# Single replacements in a nanobody modelled against an Actinomadura SH3 domain-containing protein

Target, an SH3 domain-containing protein from Actinomadura: MKTWQTAALAVPLITFSMLAPAQAEASQTARPRPVHTCRWNVIRVHDHHVLRVRTGPGRRFRVVGHLRHDARRVPGDCRKSRHGWVYLHRPKGWADGHFLRKVR

Starting nanobody (the binder), numbered sequentially like the target: QVQLVESGGGLVQAGGSLRLSCAASGFTVRDALNYWYRQAPGKEREWVAAILDGGGSTRYADSVKGRFTISRDNAKNTVYLQMNSLKPEDTAVYYCNVAIAAPGETDKQYWGQGTQVTVSA

Computed backbone of the complex, before any changes:
Amino acid sequence: MKTWQTAALAVPLITFSMLAPAQAEASQTARPRPVHTCRWNVIRVHDHHVLRVRTGPGRRFRVVGHLRHDARRVPGDCRKSRHGWVYLHRPKGWADGHFLRKVR
Amino acid sequence: QVQLVESGGGLVQAGGSLRLSCAASGFTVRDALNYWYRQAPGKEREWVAAILDGGGSTRYADSVKGRFTISRDNAKNTVYLQMNSLKPEDTAVYYCNVAIAAPGETDKQYWGQGTQVTVSA
Repeated sequence: MKTWQTAALAVPLITFSMLAPAQAEASQTARPRPVHTCRWNVIRVHDHHVLRVRTGPGRRFRVVGHLRHDARRVPGDCRKSRHGWVYLHRPKGWADGHFLRKVR
Repeated sequence: QVQLVESGGGLVQAGGSLRLSCAASGFTVRDALNYWYRQAPGKEREWVAAILDGGGSTRYADSVKGRFTISRDNAKNTVYLQMNSLKPEDTAVYYCNVAIAAPGETDKQYWGQGTQVTVSA
């Protein structure tokens, strides 16, 4: 019986993508482009469970990965879909926003 | 009763190879997302490889791409990790993991006991 889960299941189902701040351009006064990424914590998931990540914003879409029950600061889009789904950037895919809380 | 039993670990010199096996019971490996993780002493457990259900698509952590291969044998209900070109930094306990479908948007995960891999310089 294992009561502590230290293993992370933020499974990166795709190649690591480099989400870097835009560099200042060589042009004179160009400002770095802001990164339009919000951070999300996984909530309401029991400690022996993992949150599904799907190919689209809905339960009809195939599961392609998982997030740990206690994953923090997961990068994703700042807006939810019409039905409350969040597009995540790492892993790439959609998760039900009921199980996500936006953080600073 | 879901059970995962890893085997195939051991001591190997750098540059060598090992094949890990994960014998599964209580579910069908084809129907689940199967993972390998590893944990070095004093470090957090990290994801290594995944094989997706159905079509068998595979994914790898950057640190192991080109050296490690995950596969499965549906007839034996077993998942494998072929590890080639091993390096001392691959030394860890390797864990088999599965996420099995449950109602709703969460799946229940199960872990094997782990098998030690030690890569000497």

All structures and effects on binding reported here came from computation, not from experiment.

## A101P

The first candidate replaced A101, a residue in the binder's CDR3 that only grazed target R52. It was flagged as probably indistinguishable from the incumbent, the best design so far, which was still the starting sequence. Proline made the same marginal contact, and although the binder settled slightly differently, the loop apparently tolerated a more rigid residue here. The replacement was not kept.

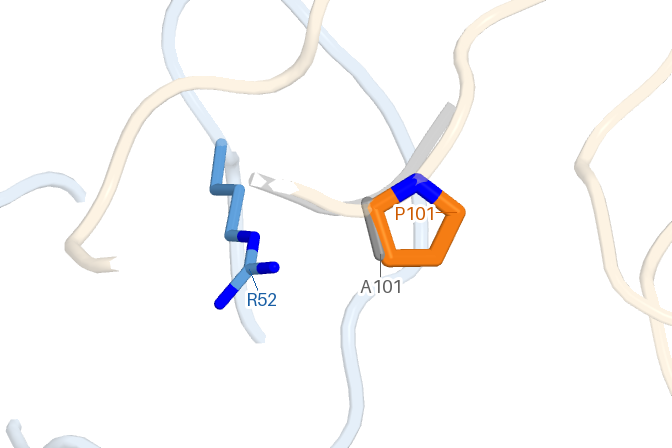
A101P near target R52, with the old binder laid onto the new pose, the old side chain gray, the new one orange and target residues blue. Here and below, any dashes link polar atoms that lie close in one sampled model; some don't hold up in repeat predictions, and the text doesn't count them.

## R59I

Binder R59, in CDR2, had no stable contact with the target. In the R59I variant, predicted recognition of the target was poorer. Isoleucine found no partner either, so the contacts did not explain the loss.

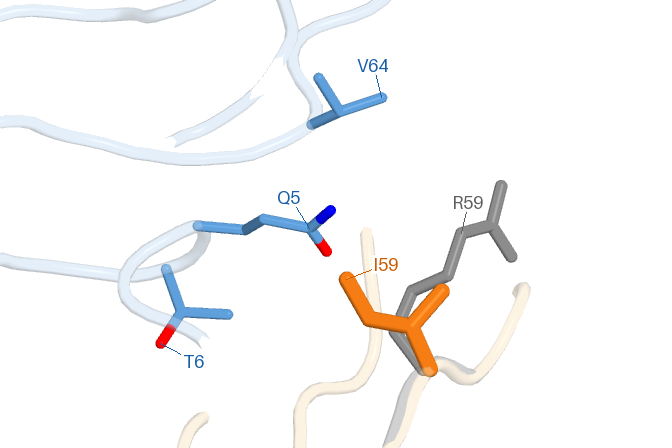
Binder R59I in overlaid models, with target Q5, T6 and V64.

## G104L

G104, in CDR3, hydrogen-bonded through its backbone to target R52. Compared with the incumbent, G104L was predicted to reduce affinity. The hydrogen bond disappeared, and leucine only brushed target F99. Glycine permits backbone angles that other residues disfavor, and the loop may have relied on that freedom.

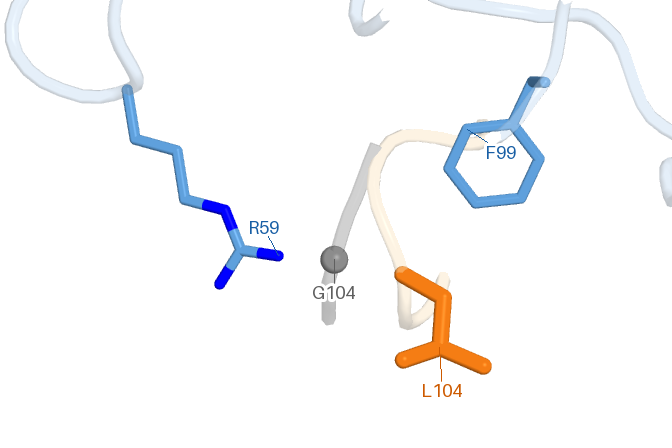
G104L with target R59 and F99.

## Y35K

Y35, in CDR1, formed a hydrogen bond with target H66, a strand residue. Its replacement by lysine was flagged as probably looser than the incumbent. Lysine made only glancing contact with H66, while in CDR3, A102 lost its backbone hydrogen bond to target R52 and T106 stopped packing against target H49. A flexible chain probably could not brace the interface as the aromatic ring had.

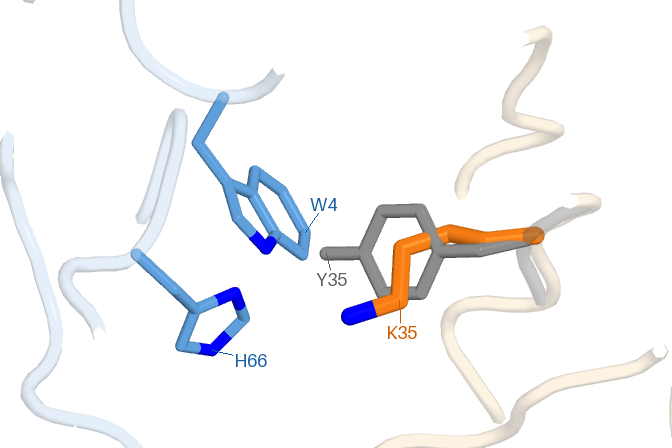
Y35K in overlaid models, with target W4 and H66.

## G104D

This candidate put aspartate in place of the CDR3 glycine whose backbone bonded to target R52. Modelled recognition was poorer. The bond survived, and binder T106 gained its own backbone bond to R52, but the acid formed no salt bridge. Since both a hydrophobic and an acidic replacement fared worse, the position probably favored glycine's small size or flexibility.

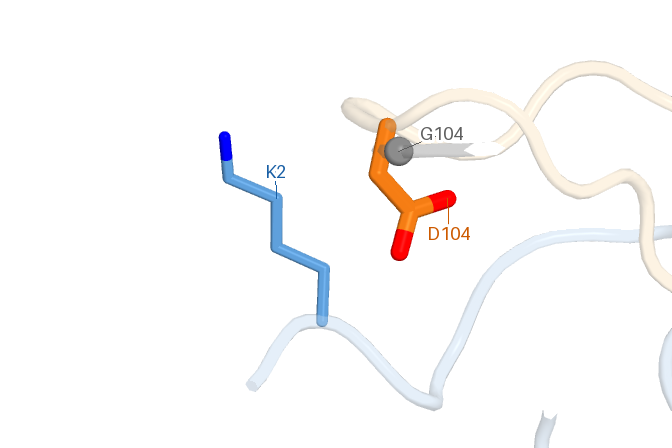
G104D in overlaid models, with target K2.

## A99D

A99, in CDR3, rested its methyl group against target H66. A99D was predicted to reduce affinity greatly. The binder adopted a different pose, in which residue 99 left H66 and made a backbone hydrogen bond to target R52. A charged group was probably hard to accommodate in the close space that alanine had filled.

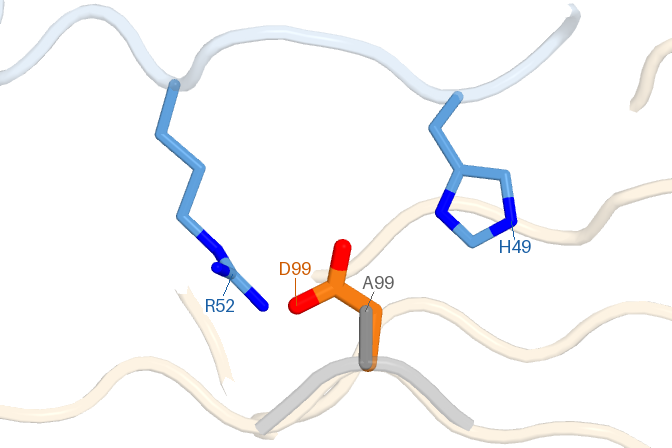
A99D in overlaid models, with target H49 and R52.

## D107W

D107, in CDR3, paired backbone to backbone with target V50, formed a salt bridge with R52, hydrogen-bonded to H66 and lay against both of those side chains. D107W was flagged as probably far looser than the incumbent. No reliable pose emerged, so new contacts could not be assigned. A large, uncharged ring presumably could not take over from a compact acid.

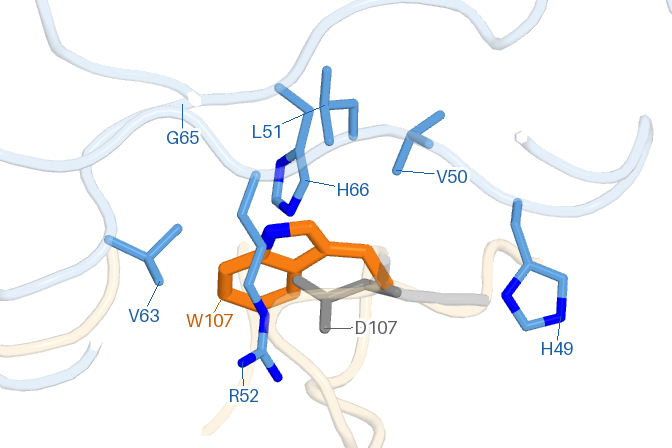
The D107W variant laid onto the earlier design's pose, with target H49, V50, L51, R52, V63, G65 and H66.

## D107A

Alanine was next placed at 107, removing the carboxylate that engaged target R52 and H66. Predicted recognition was much poorer. The backbone pairing with target V50 remained, but the contacts with R52 and H66 were gone. Excess bulk could not be blamed here, which suggested that the aspartate side chain itself was needed.

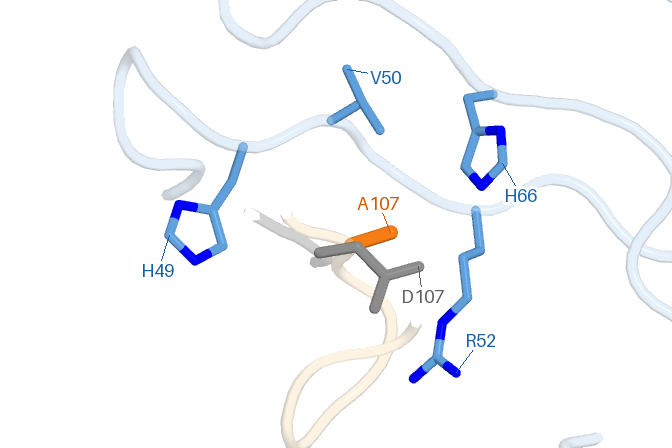
D107A with target H49, V50, R52 and H66.

## T106L

T106, in CDR3, lay against target V45 and H49 and hydrogen-bonded to the latter. T106L was predicted to preserve affinity. Leucine gave up the hydrogen bond but reached target L51 and F99 as well as V45 and H49. Broader hydrophobic contact plausibly offset the lost polar one. With no clear gain, the incumbent stayed.

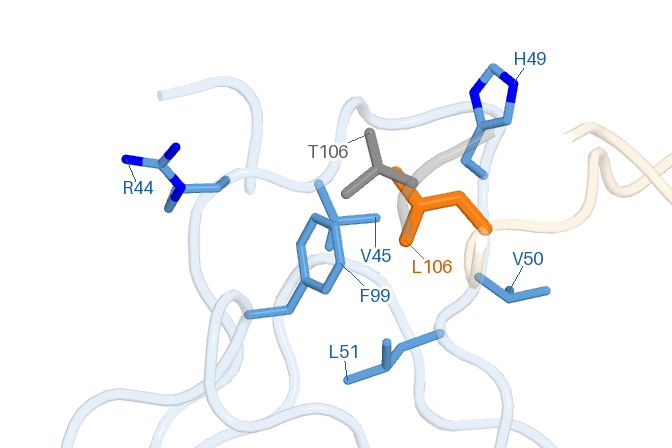
T106L with target R44, V45, H49, V50, L51 and F99.

## E105A

E105, in CDR3, paired its backbone with that of target R52, formed salt bridges with target R54 and R59, and lay against R59, W85, D96 and F99. E105A was flagged as probably looser. Alanine retained only the F99 contact. Binder T106 gained contact with target V50 and a backbone bond to R52, but these apparently could not replace an acid that complemented the arginines.

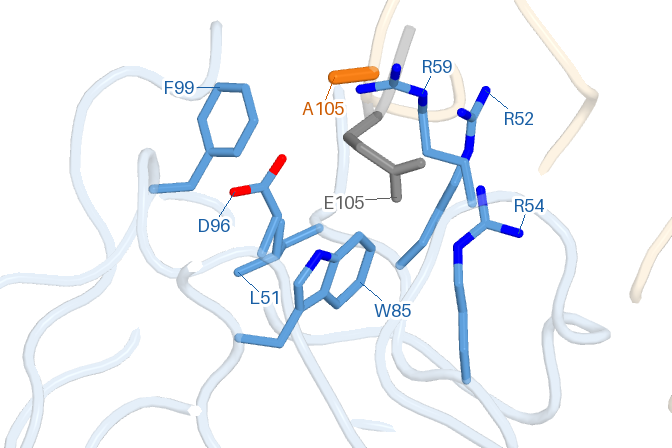
E105A with target L51, R52, R54, R59, W85, D96 and F99.

## Y35S

Serine replaced the CDR1 tyrosine that hydrogen-bonded to target H66. In this variant, computed recognition was much poorer. Serine had no lasting target contact, and binder A102 again lost its backbone bond to target R52. A hydroxyl alone was evidently insufficient, probably because it needed the ring to carry it as far as H66.

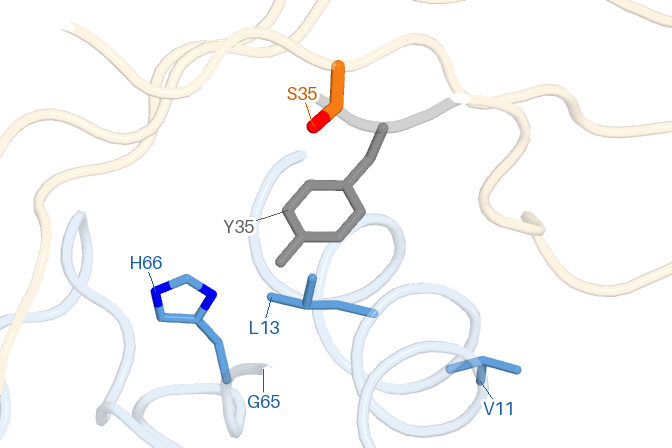
Y35S with target V11, L13, G65 and H66.

## A102R

A102, in CDR3, bonded to target R52 through its backbone. Relative to the incumbent, A102R was predicted to reduce affinity. The bond persisted and arginine added no contact. Positive charge near R52 may have been unfavorable, although the contacts did not show this directly.

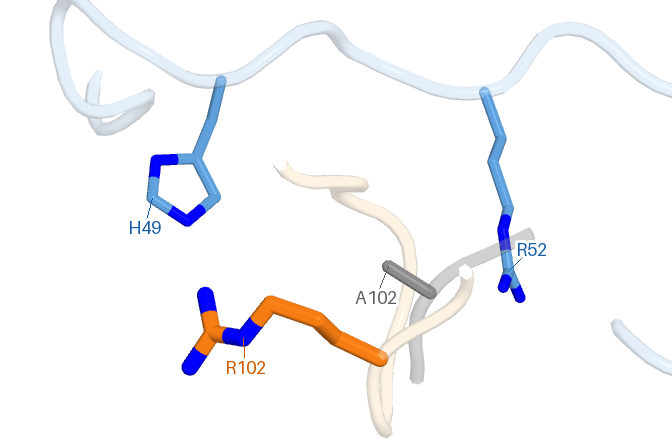
A102R with target H49 and R52.

## Q109R

Q109, in CDR3, paired backbone to backbone with target H48 and rested against V50. Q109R was flagged as probably far looser. The H48 pairing held, but the V50 contact was lost. Further along the loop, binder A102 and G104 lost their backbone bonds to target R52, and T106 no longer lay against H49. The longer, charged side chain seemed to have unsettled much of CDR3.

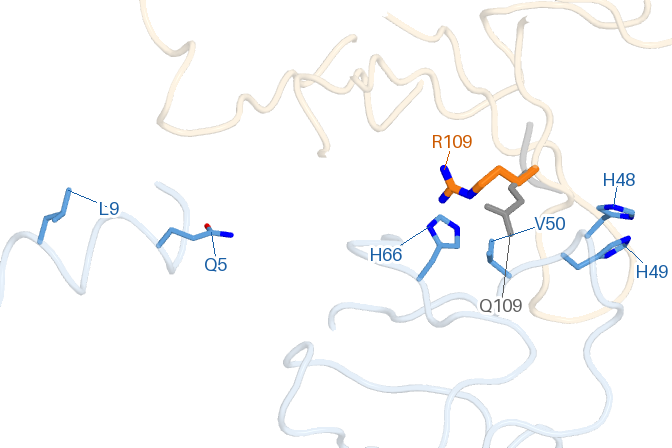
Q109R with target Q5, L9, H48, H49, V50 and H66.

## K108H

K108, in CDR3, lay alongside target H49. With histidine in its place, predicted recognition was poorer. The new side chain still touched H49 and the binder moved somewhat, leaving no clear explanation in the contacts.

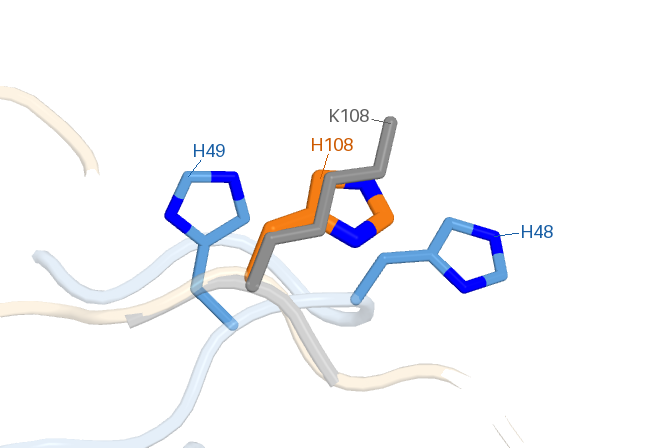
K108H with target H48 and H49.

## N97G

N97, at the base of CDR3, had no persistent target contact. N97G was predicted to reduce affinity. Glycine likewise touched nothing on the target, although binder W47 gained contact with target M18 as the complex readjusted. The loss may have been indirect, since glycine could have loosened the foundation of the binding loop.

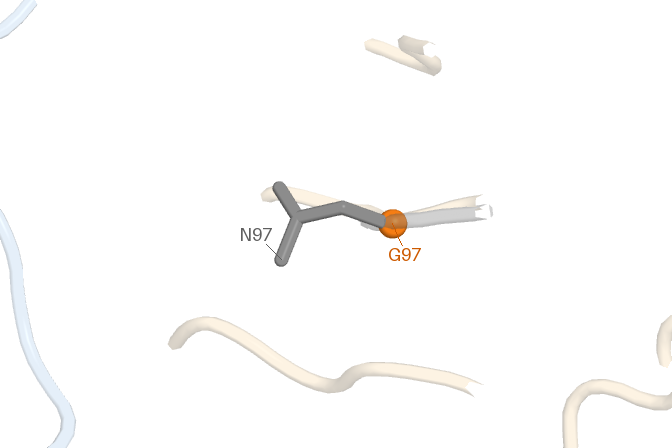
N97G in overlaid models, with no target residue close enough to be drawn.

## Y35N

Asparagine, another side chain capable of hydrogen bonding, replaced the tyrosine that bonded to target H66. The candidate was flagged as probably looser than the incumbent. N35 made no consistent target contact. Together with the lysine and serine results, this suggested that polarity could not substitute for tyrosine's rigid reach.

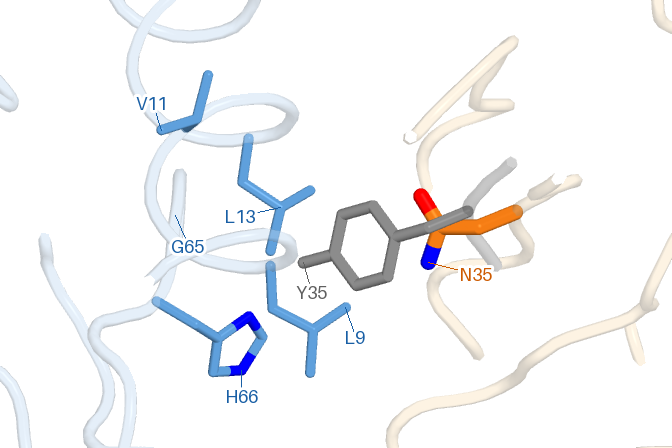
Y35N with target L9, V11, L13, G65 and H66.

## L33V

L33, in CDR1, leaned against target H66. In the L33V variant, predicted recognition was better, and this candidate became the incumbent. Valine kept the H66 contact in a somewhat altered pose. It may have seated more comfortably than leucine, but no new partner at this position accounted for the gain.

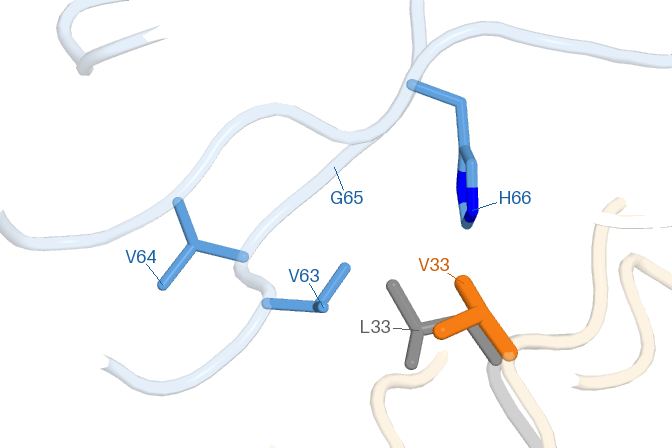
L33V with target V63, V64, G65 and H66.

## V33Y

The newly installed valine, which touched target H66, was replaced by tyrosine. Compared with the incumbent, V33Y was predicted to enhance affinity, and it was carried forward. Tyrosine kept H66 and also reached target V63, while binder T106 lost a contact with target L51. The flat ring probably covered this surface more fully. Because both a smaller and a larger residue outperformed leucine, shape seemed to matter more than size.

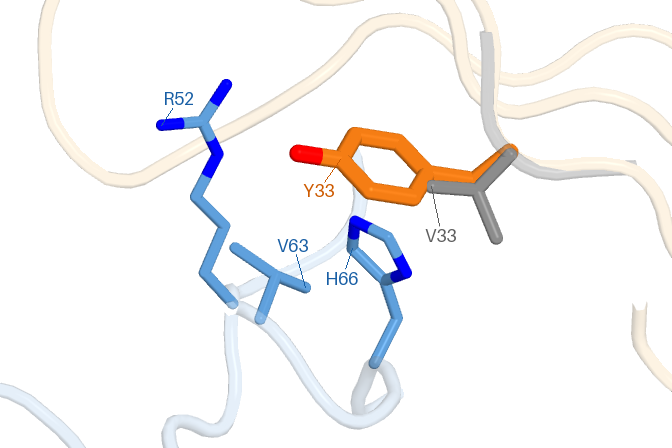
V33Y in overlaid models, with target R52, V63 and H66.

## D107E

In the Y33 incumbent, D107 still paired with the backbone of target V50, formed a salt bridge with R52 and hydrogen-bonded to H66. D107E, which lengthened the acid by a methylene group, was flagged as probably far looser and was not kept. Glutamate reproduced all of aspartate's contacts, but the binder moved: A99 came away from target H66, and framework residues R45 and W111 from target W4. Keeping the local bonds with a longer side chain probably displaced the rest of the interface.

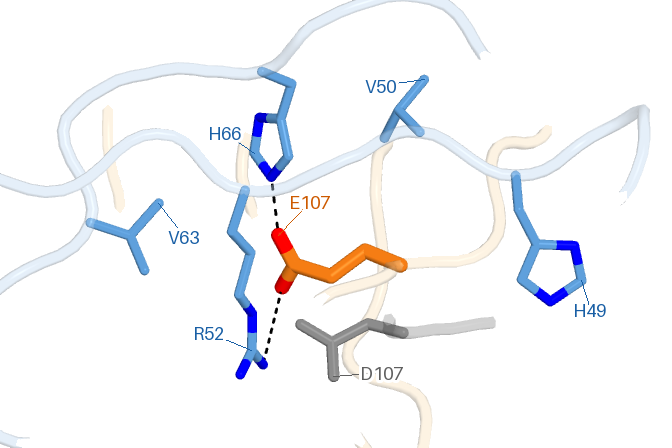
D107E with target H49, V50, R52, V63 and H66.

## The final design and the target's preferences

The best design overall differed from the start only by L33Y, reached by way of valine. Its interface was modelled with confidence, and it was predicted to bind far better than the starting nanobody.

Final sequence: QVQLVESGGGLVQAGGSLRLSCAASGFTVRDAYNYWYRQAPGKEREWVAAILDGGGSTRYADSVKGRFTISRDNAKNTVYLQMNSLKPEDTAVYYCNVAIAAPGETDKQYWGQGTQVTVSA

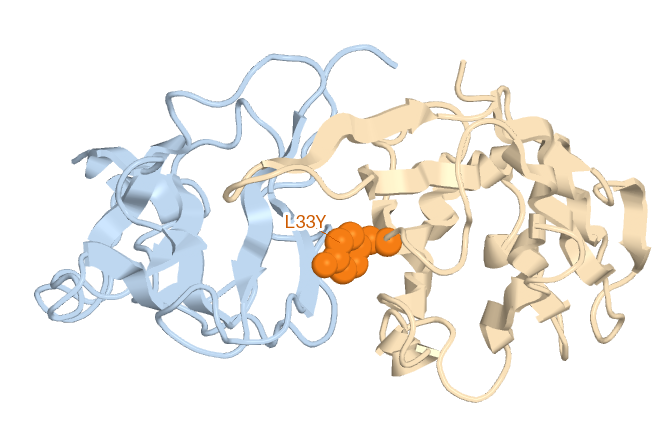
The whole final complex, with the target pale blue, the binder pale orange and the side chain that differs from the start as orange spheres.

The predictions favored a CDR3 laid along target residues H48 to R52, with binder E105, D107 and Q109 pairing backbone to backbone with R52, V50 and H48, respectively. They also favored acids facing the target's arginines: glutamate at 105 for R54 and R59, and aspartate at 107 for R52 and H66. Position 107 required the right length as well as charge. Glycine suited 104, lysine suited 108 and glutamine suited 109, whereas 106 accepted threonine or leucine and 101 accepted alanine or proline.

Around target H66, the models preferred a small, uncharged residue at binder position 99 and tyrosines at 33 and 35, with Y33 extending to target V63. At the periphery, binder L52 touched target V64, and framework residues Y37, R45 and W111 met target W4, although none of these was varied.

The predictions disfavored removing either acid, resizing D107, adding a side chain at 104, placing aspartate at 99 or arginine at 102 or 109, and exchanging Y35 for a non-aromatic polar residue. They also argued against treating residues without steady contacts as free to change, since the replacements at binder R59 and N97 both lowered predicted affinity.